Interviewer: The target is a KTSC domain-containing protein from Comamonadaceae, possibly a single domain of it: MHYDKSLHRDHVKSEAVRSIGYDEREWVLQVRFNNGKLYNYFRVPPHEFHALRGAESIGAYLNREIKPYYEYEEAETEASGG
The starting binder is an antibody Fv, given as VH and then VL: VH: EVQLVESGGGLIQPGGSLRLSCVVSGFTFDNSFTSWIRQAPGKGLEWVSVIAAGGGTFYADSVKGRFTISRDSSQNTLYLQMNSLRAEDTAVYYCARYSRYKAAWGQGTLVTVSS VL: DIQMTQSPSPLSASVGDRVTITCQASQDIGSFLNWYQQKPGKAPKLLIHDASSLQAGVPSRFSGSGSGTDFTFTISSLQPEDIATYYCQQRNPFSQTFGGGTKVEIK

The two are predicted to dock like this:
Amino acid sequence: MHYDKSLHRDHVKSEAVRSIGYDEREWVLQVRFNNGKLYNYFRVPPHEFHALRGAESIGAYLNREIKPYYEYEEAETEASGG
Amino acid sequence: EVQLVESGGGLIQPGGSLRLSCVVSGFTFDNSFTSWIRQAPGKGLEWVSVIAAGGGTFYADSVKGRFTISRDSSQNTLYLQMNSLRAEDTAVYYCARYSRYKAAWGQGTLVTVSS
Amino acid sequence: DIQMTQSPSPLSASVGDRVTITCQASQDIGSFLNWYQQKPGKAPKLLIHDASSLQAGVPSRFSGSGSGTDFTFTISSLQPEDIATYYCQQRNPFSQTFGGGTKVEIK
């Protein structure tokens, strides 16, 4: 079973990350990387998303606090970036 | 098909150490949480430890500092190293695989901690 | 650790009765709660994931509801094969603590 929604995402300044979005109802963090790939991270509490969004380095926070812990899957690539 | 098979249980004295193994198939560690859960004779289920999909580890308060969860992807094996064992650690130990939509459990291995 | 308070325990009911089991979490766990059935000598079997989603092959008489801290599991019409112990388990976000269990028996 997949998470198939395309979320609104805000662009960020990062060497690795283009944009991040969050589904507060389902607790899904959606990340568009600068290489074009789109990932869903599951069961991410709202406070973790807010910490990511407010981090000095979003890429570093993602690598340190998100990727080692949360279940994830690559989403289908959208026709246009966001 | 997902399968999990525990081994390594046995009789051990208090203060001793034991390592449990869980040989897995039908999934990769990268996309699943894998856990140890125990059940003392006649008692309920108690979560012990988990490795998250990305490799982060977490422990129940009752075992922190004494137990270590680890995995070896080349051997398809999850481990639980149990040190400083106590009588209250006596239980059947299950390994389990979780994703958002699925859970699979092994049949368990008995650990008895007794003088 | 998140505490899960499960009630009742035990529970006696007649075949055909509606059975209701509740779990209360010590903090908001979203909807990340599983329900399991365990029969003697067997590993637990997942019935419901994410509070309300039935596993494939699980009869429709089983259902679950709730979010936040309060969760309910229901068997709409108890059958003889439903005699078992039932557990809730939270998974928010990483720990996986269980309720104390509810042993369901036939009167």
């Amino acid at each position: 079973m997949h998470y198939d929604k395309s979320l609104h995402r805000d662009h960020v300044k990062s060497e690795a990350v283009r944009s991040i979005g969050y589904d507060e109802r389902e607790w899904v963090l959606q990340v568009r990387f600068n290489n074009g790939k789109l990932y869903n991270y599951f069961r991410v509490p709202p406070h973790e998303f807010h910490a990511l969004r407010g981090a000095e380095s979003i890429g570093a926070y993602l690598n340190r606090e998100i990727k080692p812990y949360y279940e994830y899957e690559e989403a289908e690539t959208e026709a246009s970036g966001g | 098909e997902v399968q999990l098979v525990e081994s390594g249980g046995g009789l051990i004295q208090p203060g001793g150490s034991l390592r449990l193994s869980c040989v897995v198939s039908g999934f990769t560690f990268d996309n699943s949480f894998t856990s140890w859960i125990r059940q003392a004779p006649g008692k309920g289920l108690e979560w012990v430890s988990v490795i998250a999909a990305g490799g982060g580890t977490f422990y129940a308060d009752s075992v922190k500092g004494r137990f270590t969860i680890s995995r070896d992807s080349s051997q398809n094996t999850l481990y639980l190293q149990m040190n400083s064992l106590r009588a209250e650690d006596t239980a059947v130990y299950y390994c389990a695989r979780y994703s958002r939509y699925k859970a699979a459990w092994g049949q368990g291995t008995l650990v008895t901690v007794s003088s | 650790d998140i505490q899960m308070t499960q009630s009742p325990s035990p529970l006696s009911a007649s075949v055909g009765d509606r059975v209701t089991i509740t779990c209360q979490a010590s903090q908001d766990i979203g909807s990340f709660l599983n329900w399991y059935q365990q029969k003697p000598g067997k590993a637990p079997k997942l019935l419901i994931h994410d509070a309300s989603s039935l596993q494939a092959g699980v009869p429709s008489r089983f259902s679950g509801s709730g979010s936040g801290t309060d969760f309910t599991f229901t068997i709409s019409s108890l059958q003889p094969e439903d005699i078992a112990t039932y557990y809730c388990q939270q998974r928010n976000p990483f720990s996986q603590t269980f309720g104390g269990g509810t042993k369901v028996e036939i009167k």
Which part of the target does it cover?

Designer: Mostly a loop running from Pro68 to Glu71, with Met1, Trp27 and Arg43 beside it. On the binder, VH Gly54, Gly55 and Gly56 in CDR-H2 hydrogen-bond backbone to backbone with target Pro68, while VH Ala52 and Phe58 lie against target Tyr69. VH Phe33 touches Glu71, and VH Arg100 and Tyr101 reach Glu71 and Met1. VL Phe32, Arg91, Asn92, Pro93 and Phe94 cover Trp27, Arg43, Tyr69 and Tyr70. Residues are numbered sequentially along each chain. Every structure here is modelled, and every verdict on binding is computed from those models, not measured.

Interviewer: Start with CDR-H2, at the residue facing Tyr69. What does VH phenylalanine 58 to isoleucine do?

Designer: Predicted affinity is higher, so this mutant becomes the current lead. Phe58 rests on target Tyr69, and Ile58 still does. Elsewhere, the VH Asn31 side chain now hydrogen-bonds to the backbone of target Tyr72 and packs against that residue, and VH Ala53 gains a backbone-to-backbone bond with Tyr69. Perhaps the smaller greasy side chain keeps the Tyr69 contact while letting the neighbouring loops settle closer.

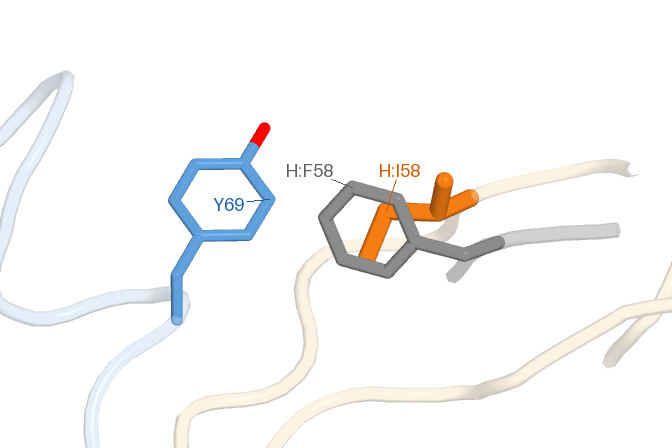
VH phenylalanine 58 to isoleucine beside target Tyr69, with the old side chain in gray, the new one in orange and the target in blue. Throughout, dashed lines are the polar contacts of just the one model drawn; some don't hold up in repeat predictions, and the text doesn't count them.

Interviewer: Next is one of the three glycines, with VH glycine 56 to aspartate. It adds a charged side chain where there was none. What follows?

Designer: The substitution is expected to hurt badly, and the current lead stays. Gly56 hydrogen-bonds through its backbone to the backbone of target Pro68. With Asp56, the model no longer places this residue with any confidence. A likely reason is that the spot has little room for a side chain.

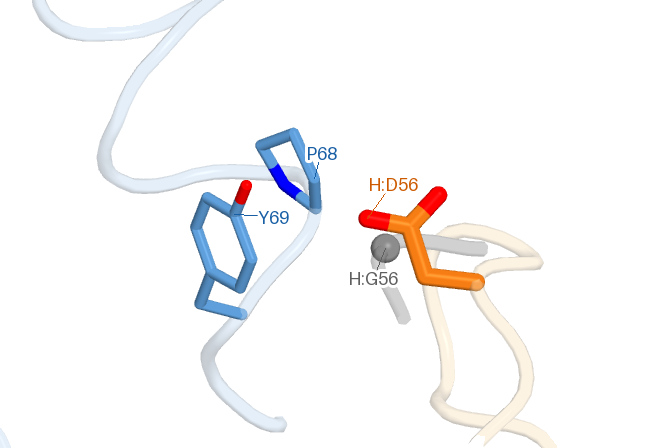
VH glycine 56 to aspartate, near target Pro68 and Tyr69.

Interviewer: One position along is VH threonine 57 to isoleucine, which trades a polar side chain for a greasy one of similar size. How does it fare?

Designer: It outperforms the current lead in silico and replaces it, so Ile57 is carried forward with Ile58. The contacts at the site itself explain little, since both Thr57 and Ile57 only graze target Tyr69. The visible change is in CDR-H3, where VH Arg100 gains a salt bridge with target Glu73. That pairing of opposite charges may contribute, but how residue 57 would bring it about is unclear.

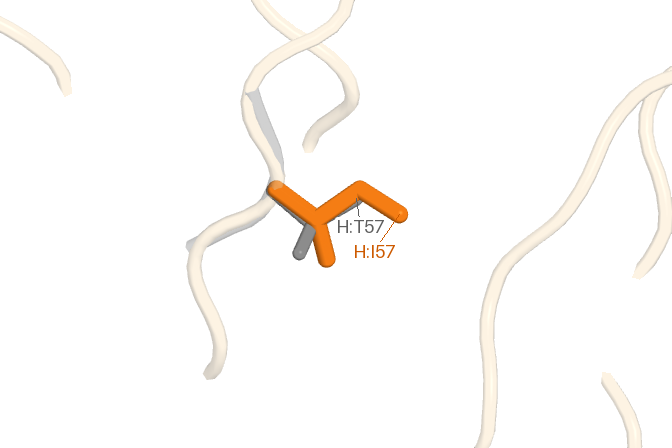
VH threonine 57 to isoleucine, with no target residue close enough to be drawn.

Interviewer: With Ile57 in place, the next mutant restores the original aromatic ring: VH isoleucine 58 to phenylalanine. Does the ring suit this background?

Designer: It underperforms the current lead in silico, so Ile58 stays. Phe58 packs on target Tyr69 just as Ile58 does, so the local contact isn't what separates them. The differences lie further off. VH Arg100 loses its side-chain hydrogen bond to the backbone of Met1, its backbone bond to Arg43 and its packing on Glu71, while VL Arg91 gains contacts with Arg43. As before, the bulkier ring may fit less easily among the surrounding loops.

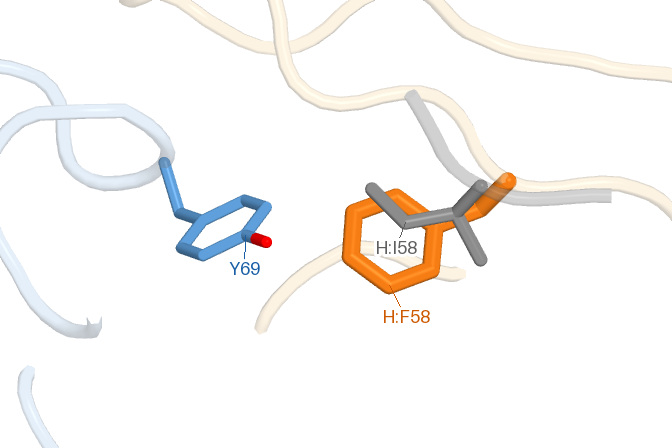
VH isoleucine 58 to phenylalanine, beside target Tyr69.

Interviewer: Now a long, positively charged side chain near an acidic target residue, VH alanine 53 to lysine. Does the charge pay off?

Designer: No, this mutant is predicted to diminish binding greatly, and it is dropped. Ala53 bonds backbone to backbone with target Tyr69 and sits against Glu71. Lys53 gives up both contacts and instead hydrogen-bonds through its side chain to the backbone of Tyr72. VH Asn31 loses its own hold on Tyr72, and VH Gly54 loses its bond with Pro68. Lysine is probably too large for a place where the backbone itself makes the contact.

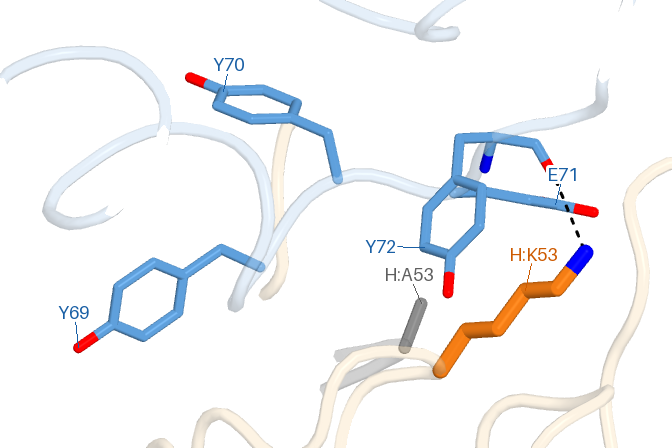
VH alanine 53 to lysine, near target Tyr69, Tyr70, Glu71 and Tyr72.

Interviewer: Back to the glycine beside Pro68. VH glycine 56 to tyrosine brings an aromatic ring, with no charge, to a tyrosine-rich surface. What is the verdict?

Designer: Predicted affinity is much lower, and Gly56 is retained. The backbone bond with target Pro68 is gone, and Tyr56 has no dependable placement in the model. Since Asp56 met the same fate, charge alone can't be the problem; the presence of a side chain is the simpler suspect.

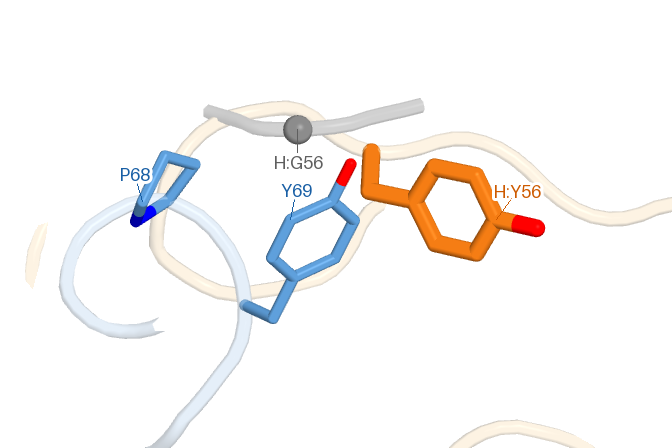
VH glycine 56 to tyrosine, near target Pro68 and Tyr69.

Interviewer: What about a residue that doesn't touch the target? VH phenylalanine 29 to valine, in CDR-H1, shortens a greasy side chain.

Designer: It is expected to hurt, though not as severely as the changes at Gly56, and Phe29 stays. Neither Phe29 nor Val29 has a steady contact with the target, so any effect must be indirect. Around target Arg43 the contacts rearrange: VH Arg100 loses a backbone bond and VL Asp50 loses a salt bridge, while VL Arg91 and Pro93 gain backbone bonds. Phe29 may help support its loop from within, which the smaller valine would do less well.

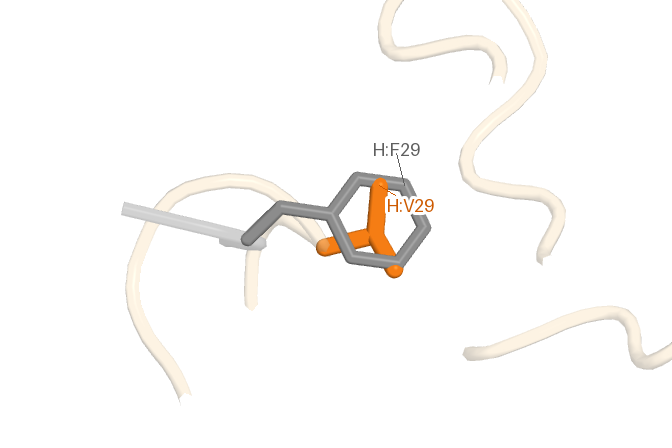
VH phenylalanine 29 to valine, with no target residue close enough to be drawn.

Interviewer: Another ring at the same glycine, this time without a hydroxyl: VH glycine 56 to phenylalanine. Does a purely greasy side chain do any better there?

Designer: It doesn't, and the predicted loss is again large, so the current lead is unchanged. Phe56 has no reliable position in the model, and the Gly56 bond with target Pro68 disappears. Removing the hydroxyl brings no rescue, which again suggests a shortage of space.

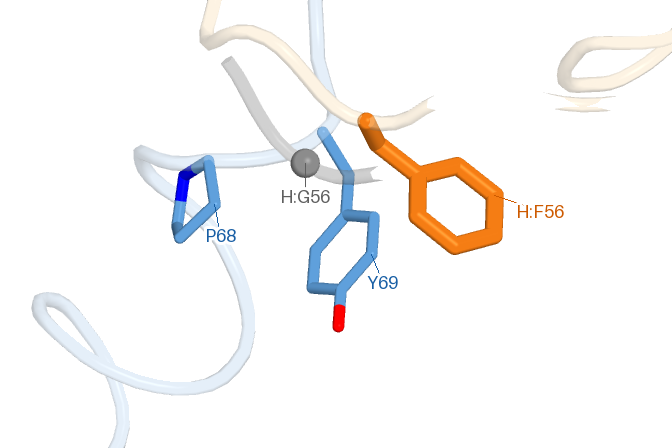
VH glycine 56 to phenylalanine, near target Pro68 and Tyr69.

Interviewer: Let's turn to the residue that reaches Tyr72. VH asparagine 31 to isoleucine swaps a polar side chain for a greasy one. What happens?

Designer: The mutant falls far behind the current lead in silico, and Asn31 is kept. The Asn31 side chain hydrogen-bonds to the backbone of target Tyr72 and packs on the residue. Ile31 has no steady contact with the target, and VH Arg100 also loses its packing on Glu71 and its backbone bond to Arg43. The plain inference is that isoleucine's side chain can't form the hydrogen bond.

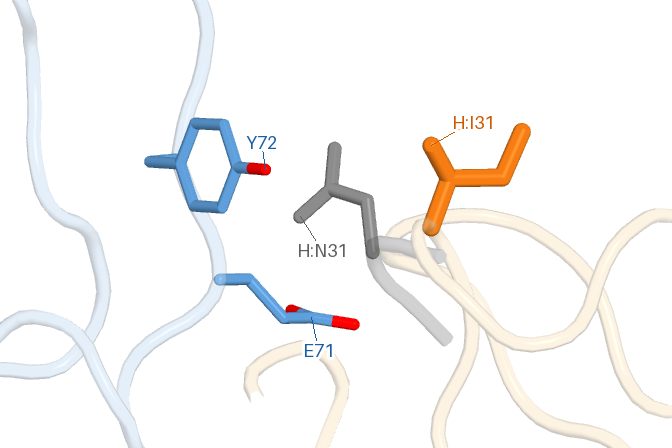
VH asparagine 31 to isoleucine, near target Glu71 and Tyr72.

Interviewer: Then try a side chain that can hydrogen-bond but is shorter, VH asparagine 31 to serine. Is being polar enough?

Designer: Apparently not: predicted affinity is lower, though the drop is milder than with isoleucine, and Asn31 remains. Ser31 also lacks a steady contact with the target, so the bond to Tyr72 is lost. VH Ala53 no longer packs on Glu71, and VH Gly54 loses its bond with Pro68. Serine may simply be too short to reach.

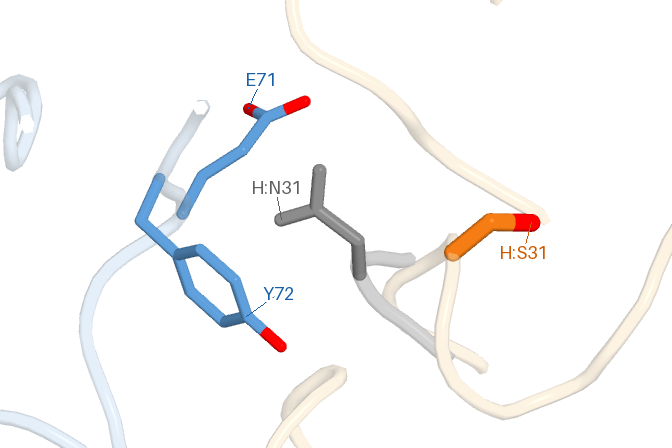
VH asparagine 31 to serine, near target Glu71 and Tyr72.

Interviewer: VH glycine 56 to tryptophan puts the largest side chain of all at that glycine. Could its broad surface find a grip?

Designer: It is predicted to diminish binding severely, and Gly56 stays. The bond with target Pro68 is lost, and Trp56 can't be placed with confidence. Acidic or aromatic, every side chain tried here fares very poorly in the predictions, which fits a position that needs glycine's small size.

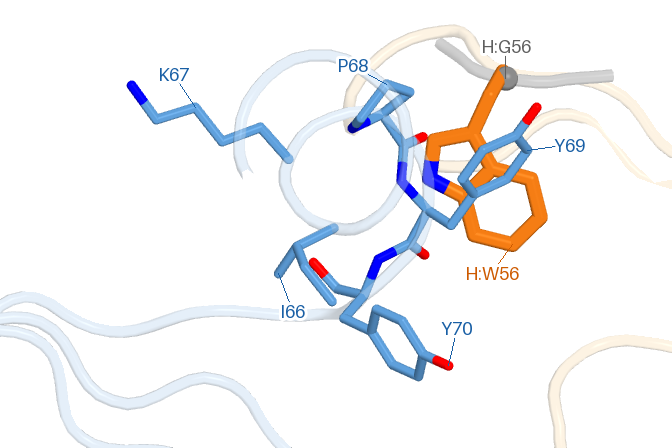
VH glycine 56 to tryptophan, laid onto the earlier design's pose, near target Ile66, Lys67, Pro68, Tyr69 and Tyr70.

Interviewer: Over to the light chain and CDR-L3. VL proline 93 to asparagine replaces a rigid, greasy residue with a polar one. How does it do?

Designer: Much worse than the current lead by prediction, so Pro93 is kept. In the current lead, Pro93 lies against target Pro45 and Tyr70. Asn93 has no trustworthy placement, and those contacts vanish. A polar side chain is probably a poor stand-in against a proline and an aromatic ring.

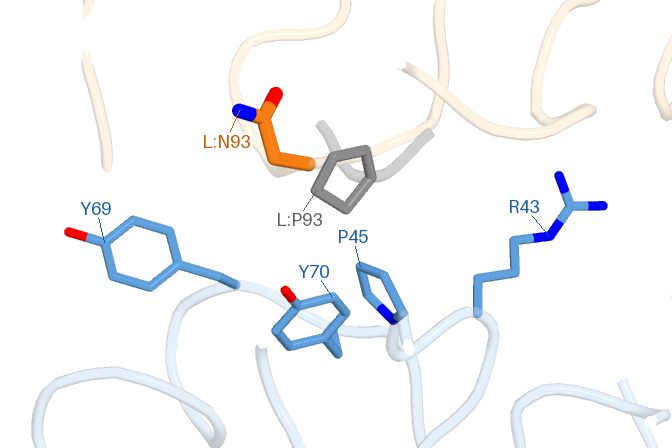
VL proline 93 to asparagine, near target Arg43, Pro45, Tyr69 and Tyr70.

Interviewer: Arg43 is close by, so a negative charge might find a partner. What does VL proline 93 to glutamate give?

Designer: A large predicted loss once more, and the substitution isn't adopted. Glu93 gives up the packing on target Pro45 and Tyr70, and the model doesn't settle on a place for it. No salt bridge with Arg43 appears. As with asparagine, losing the greasy contact is the likeliest cause.

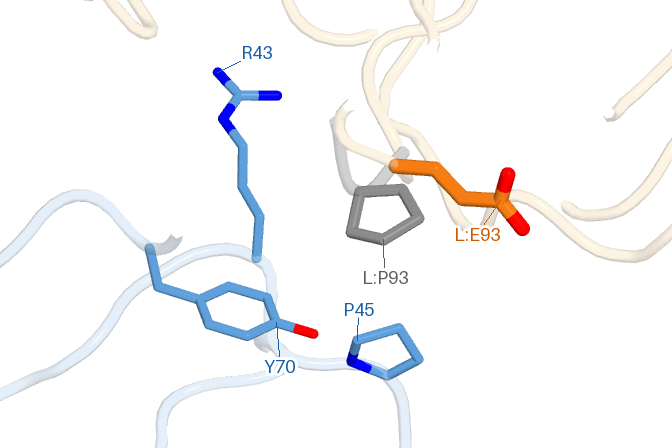
VL proline 93 to glutamate, laid onto the earlier design's pose, near target Arg43, Pro45 and Tyr70.

Interviewer: In CDR-L1, VL glycine 30 to tyrosine adds a large aromatic side chain near Trp27. Is there room for this one?

Designer: There seems to be, as the mutant is predicted to boost binding by a wide margin and becomes the current lead. Gly30 hardly meets target Trp27, whereas Tyr30 packs on both Trp27 and Pro45. This comes despite VH Arg100 losing contacts with Phe42, Arg43 and Glu71. An aromatic ring plausibly suits a surface made of tryptophan and proline.

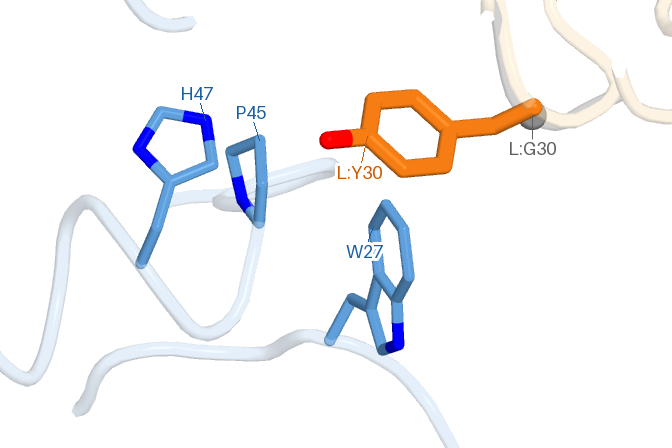
VL glycine 30 to tyrosine, with the old binder laid onto the new pose, near target Trp27, Pro45 and His47.

Interviewer: With Tyr30 now in the lead, look at CDR-H3. VH tyrosine 101 to lysine replaces a ring with a flexible, charged chain next to Met1. Does it matter?

Designer: Hardly, because predicted affinity is about level, and the current lead keeps Tyr101. Both Tyr101 and Lys101 pack on target Met1. The one recorded loss is VL Tyr30's packing on Pro45. Lysine's long carbon chain may cover the methionine about as well as the ring does.

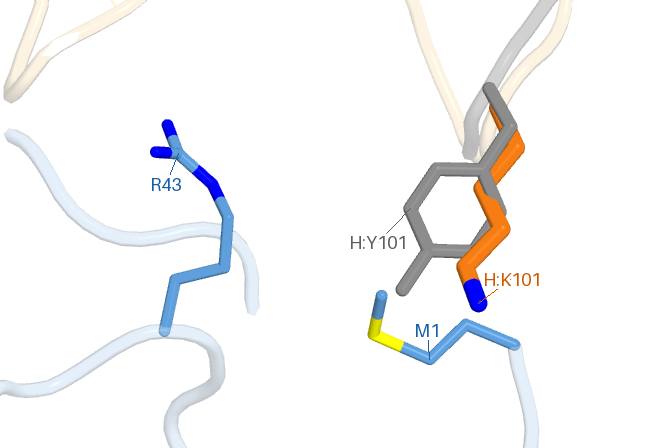
VH tyrosine 101 to lysine, near target Met1 and Arg43.

Interviewer: Small residues line CDR-H2. What if one of them grows, with VH alanine 52 to phenylalanine against Tyr69?

Designer: The predicted harm is large, and Ala52 stays. Phe52 still packs on target Tyr69, as Ala52 does, so that contact isn't what is lost. What goes is VH Asn31's hydrogen bond and packing at Tyr72, along with VH Ala53's backbone bond to Tyr69. The added bulk probably pushes its neighbours out of place.

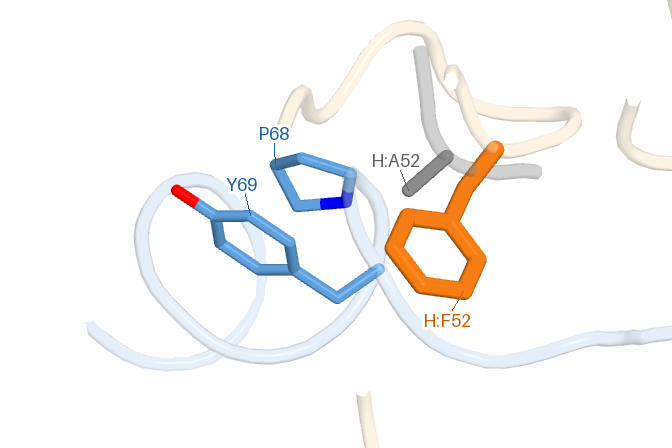
VH alanine 52 to phenylalanine, near target Pro68 and Tyr69.

Interviewer: Return to CDR-L1 for VL tyrosine 30 to asparagine, a smaller, polar side chain. Can it replace the ring?

Designer: Not fully: it underperforms the current lead in silico, and Tyr30 is kept. Asn30 still packs on target Trp27 and gains a side-chain hydrogen bond to the backbone of Arg25, but it gives up Pro45. VH Ala53 also loses its backbone bond with Tyr69, although VH Arg100 regains packing on Phe42 and Glu71. The new hydrogen bond seems not to make up for the lost aromatic surface.

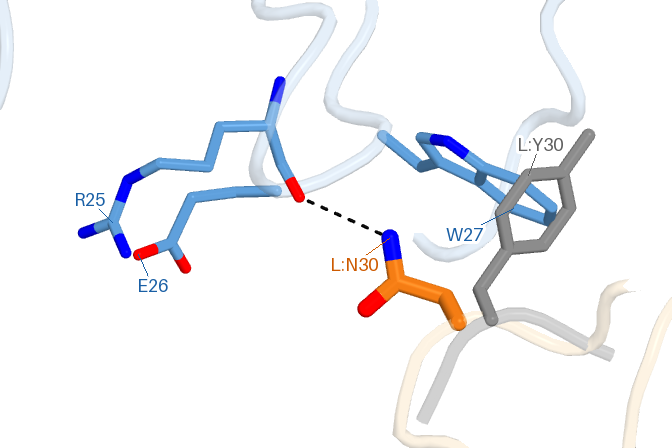
VL tyrosine 30 to asparagine, with the old binder laid onto the new pose, near target Arg25, Glu26 and Trp27.

Interviewer: So which design stands as the overall best?

Designer: The one carrying VH Ile57, VH Ile58 and VL Tyr30, which is predicted to bind far better than the start: VH: EVQLVESGGGLIQPGGSLRLSCVVSGFTFDNSFTSWIRQAPGKGLEWVSVIAAGGGIIYADSVKGRFTISRDSSQNTLYLQMNSLRAEDTAVYYCARYSRYKAAWGQGTLVTVSS VL: DIQMTQSPSPLSASVGDRVTITCQASQDIYSFLNWYQQKPGKAPKLLIHDASSLQAGVPSRFSGSGSGTDFTFTISSLQPEDIATYYCQQRNPFSQTFGGGTKVEIK

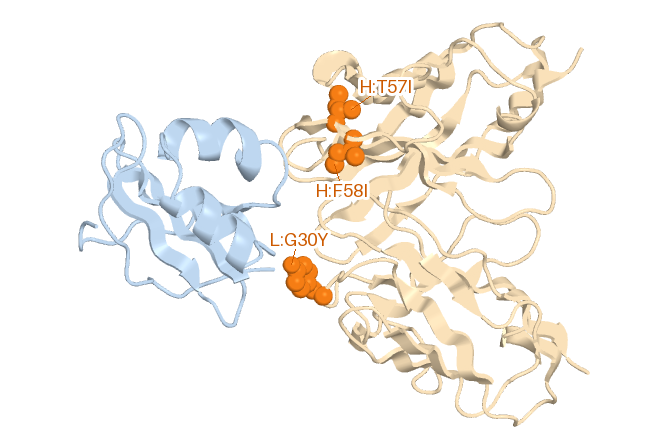
The whole final complex, with the target in pale blue, the binder in pale orange and the side chains that differ from the start as orange spheres.

Interviewer: What, then, does this target want from a binder?

Designer: The predictions favor a compact CDR-H2 along target Pro68 and Tyr69. VH Gly56 should stay glycine, since all four replacements fare far worse, and VH Ala52 and Ala53 should stay small, though each rests on a single test. At VH 58, isoleucine beats phenylalanine in both comparisons. Isoleucine at VH 57 also helps, for reasons the contacts leave open.

VH 31 calls for a side chain that is polar and long enough to reach the backbone of Tyr72; asparagine does this, while serine and isoleucine don't. VH 101 is more tolerant, as tyrosine and lysine both cover Met1.

On the light chain, VL 30 favors an aromatic side chain over Trp27 and Pro45, with tyrosine ahead of both glycine and asparagine. VL 93 favors proline over polar or acidic residues, although that was tested before Tyr30 arrived, and Pro93 isn't among the final design's listed contacts.

Above all, avoid bulk in the tight part of CDR-H2, and don't count on a lone charge to pay for lost packing. Whether any of these designs truly binds remains unknown.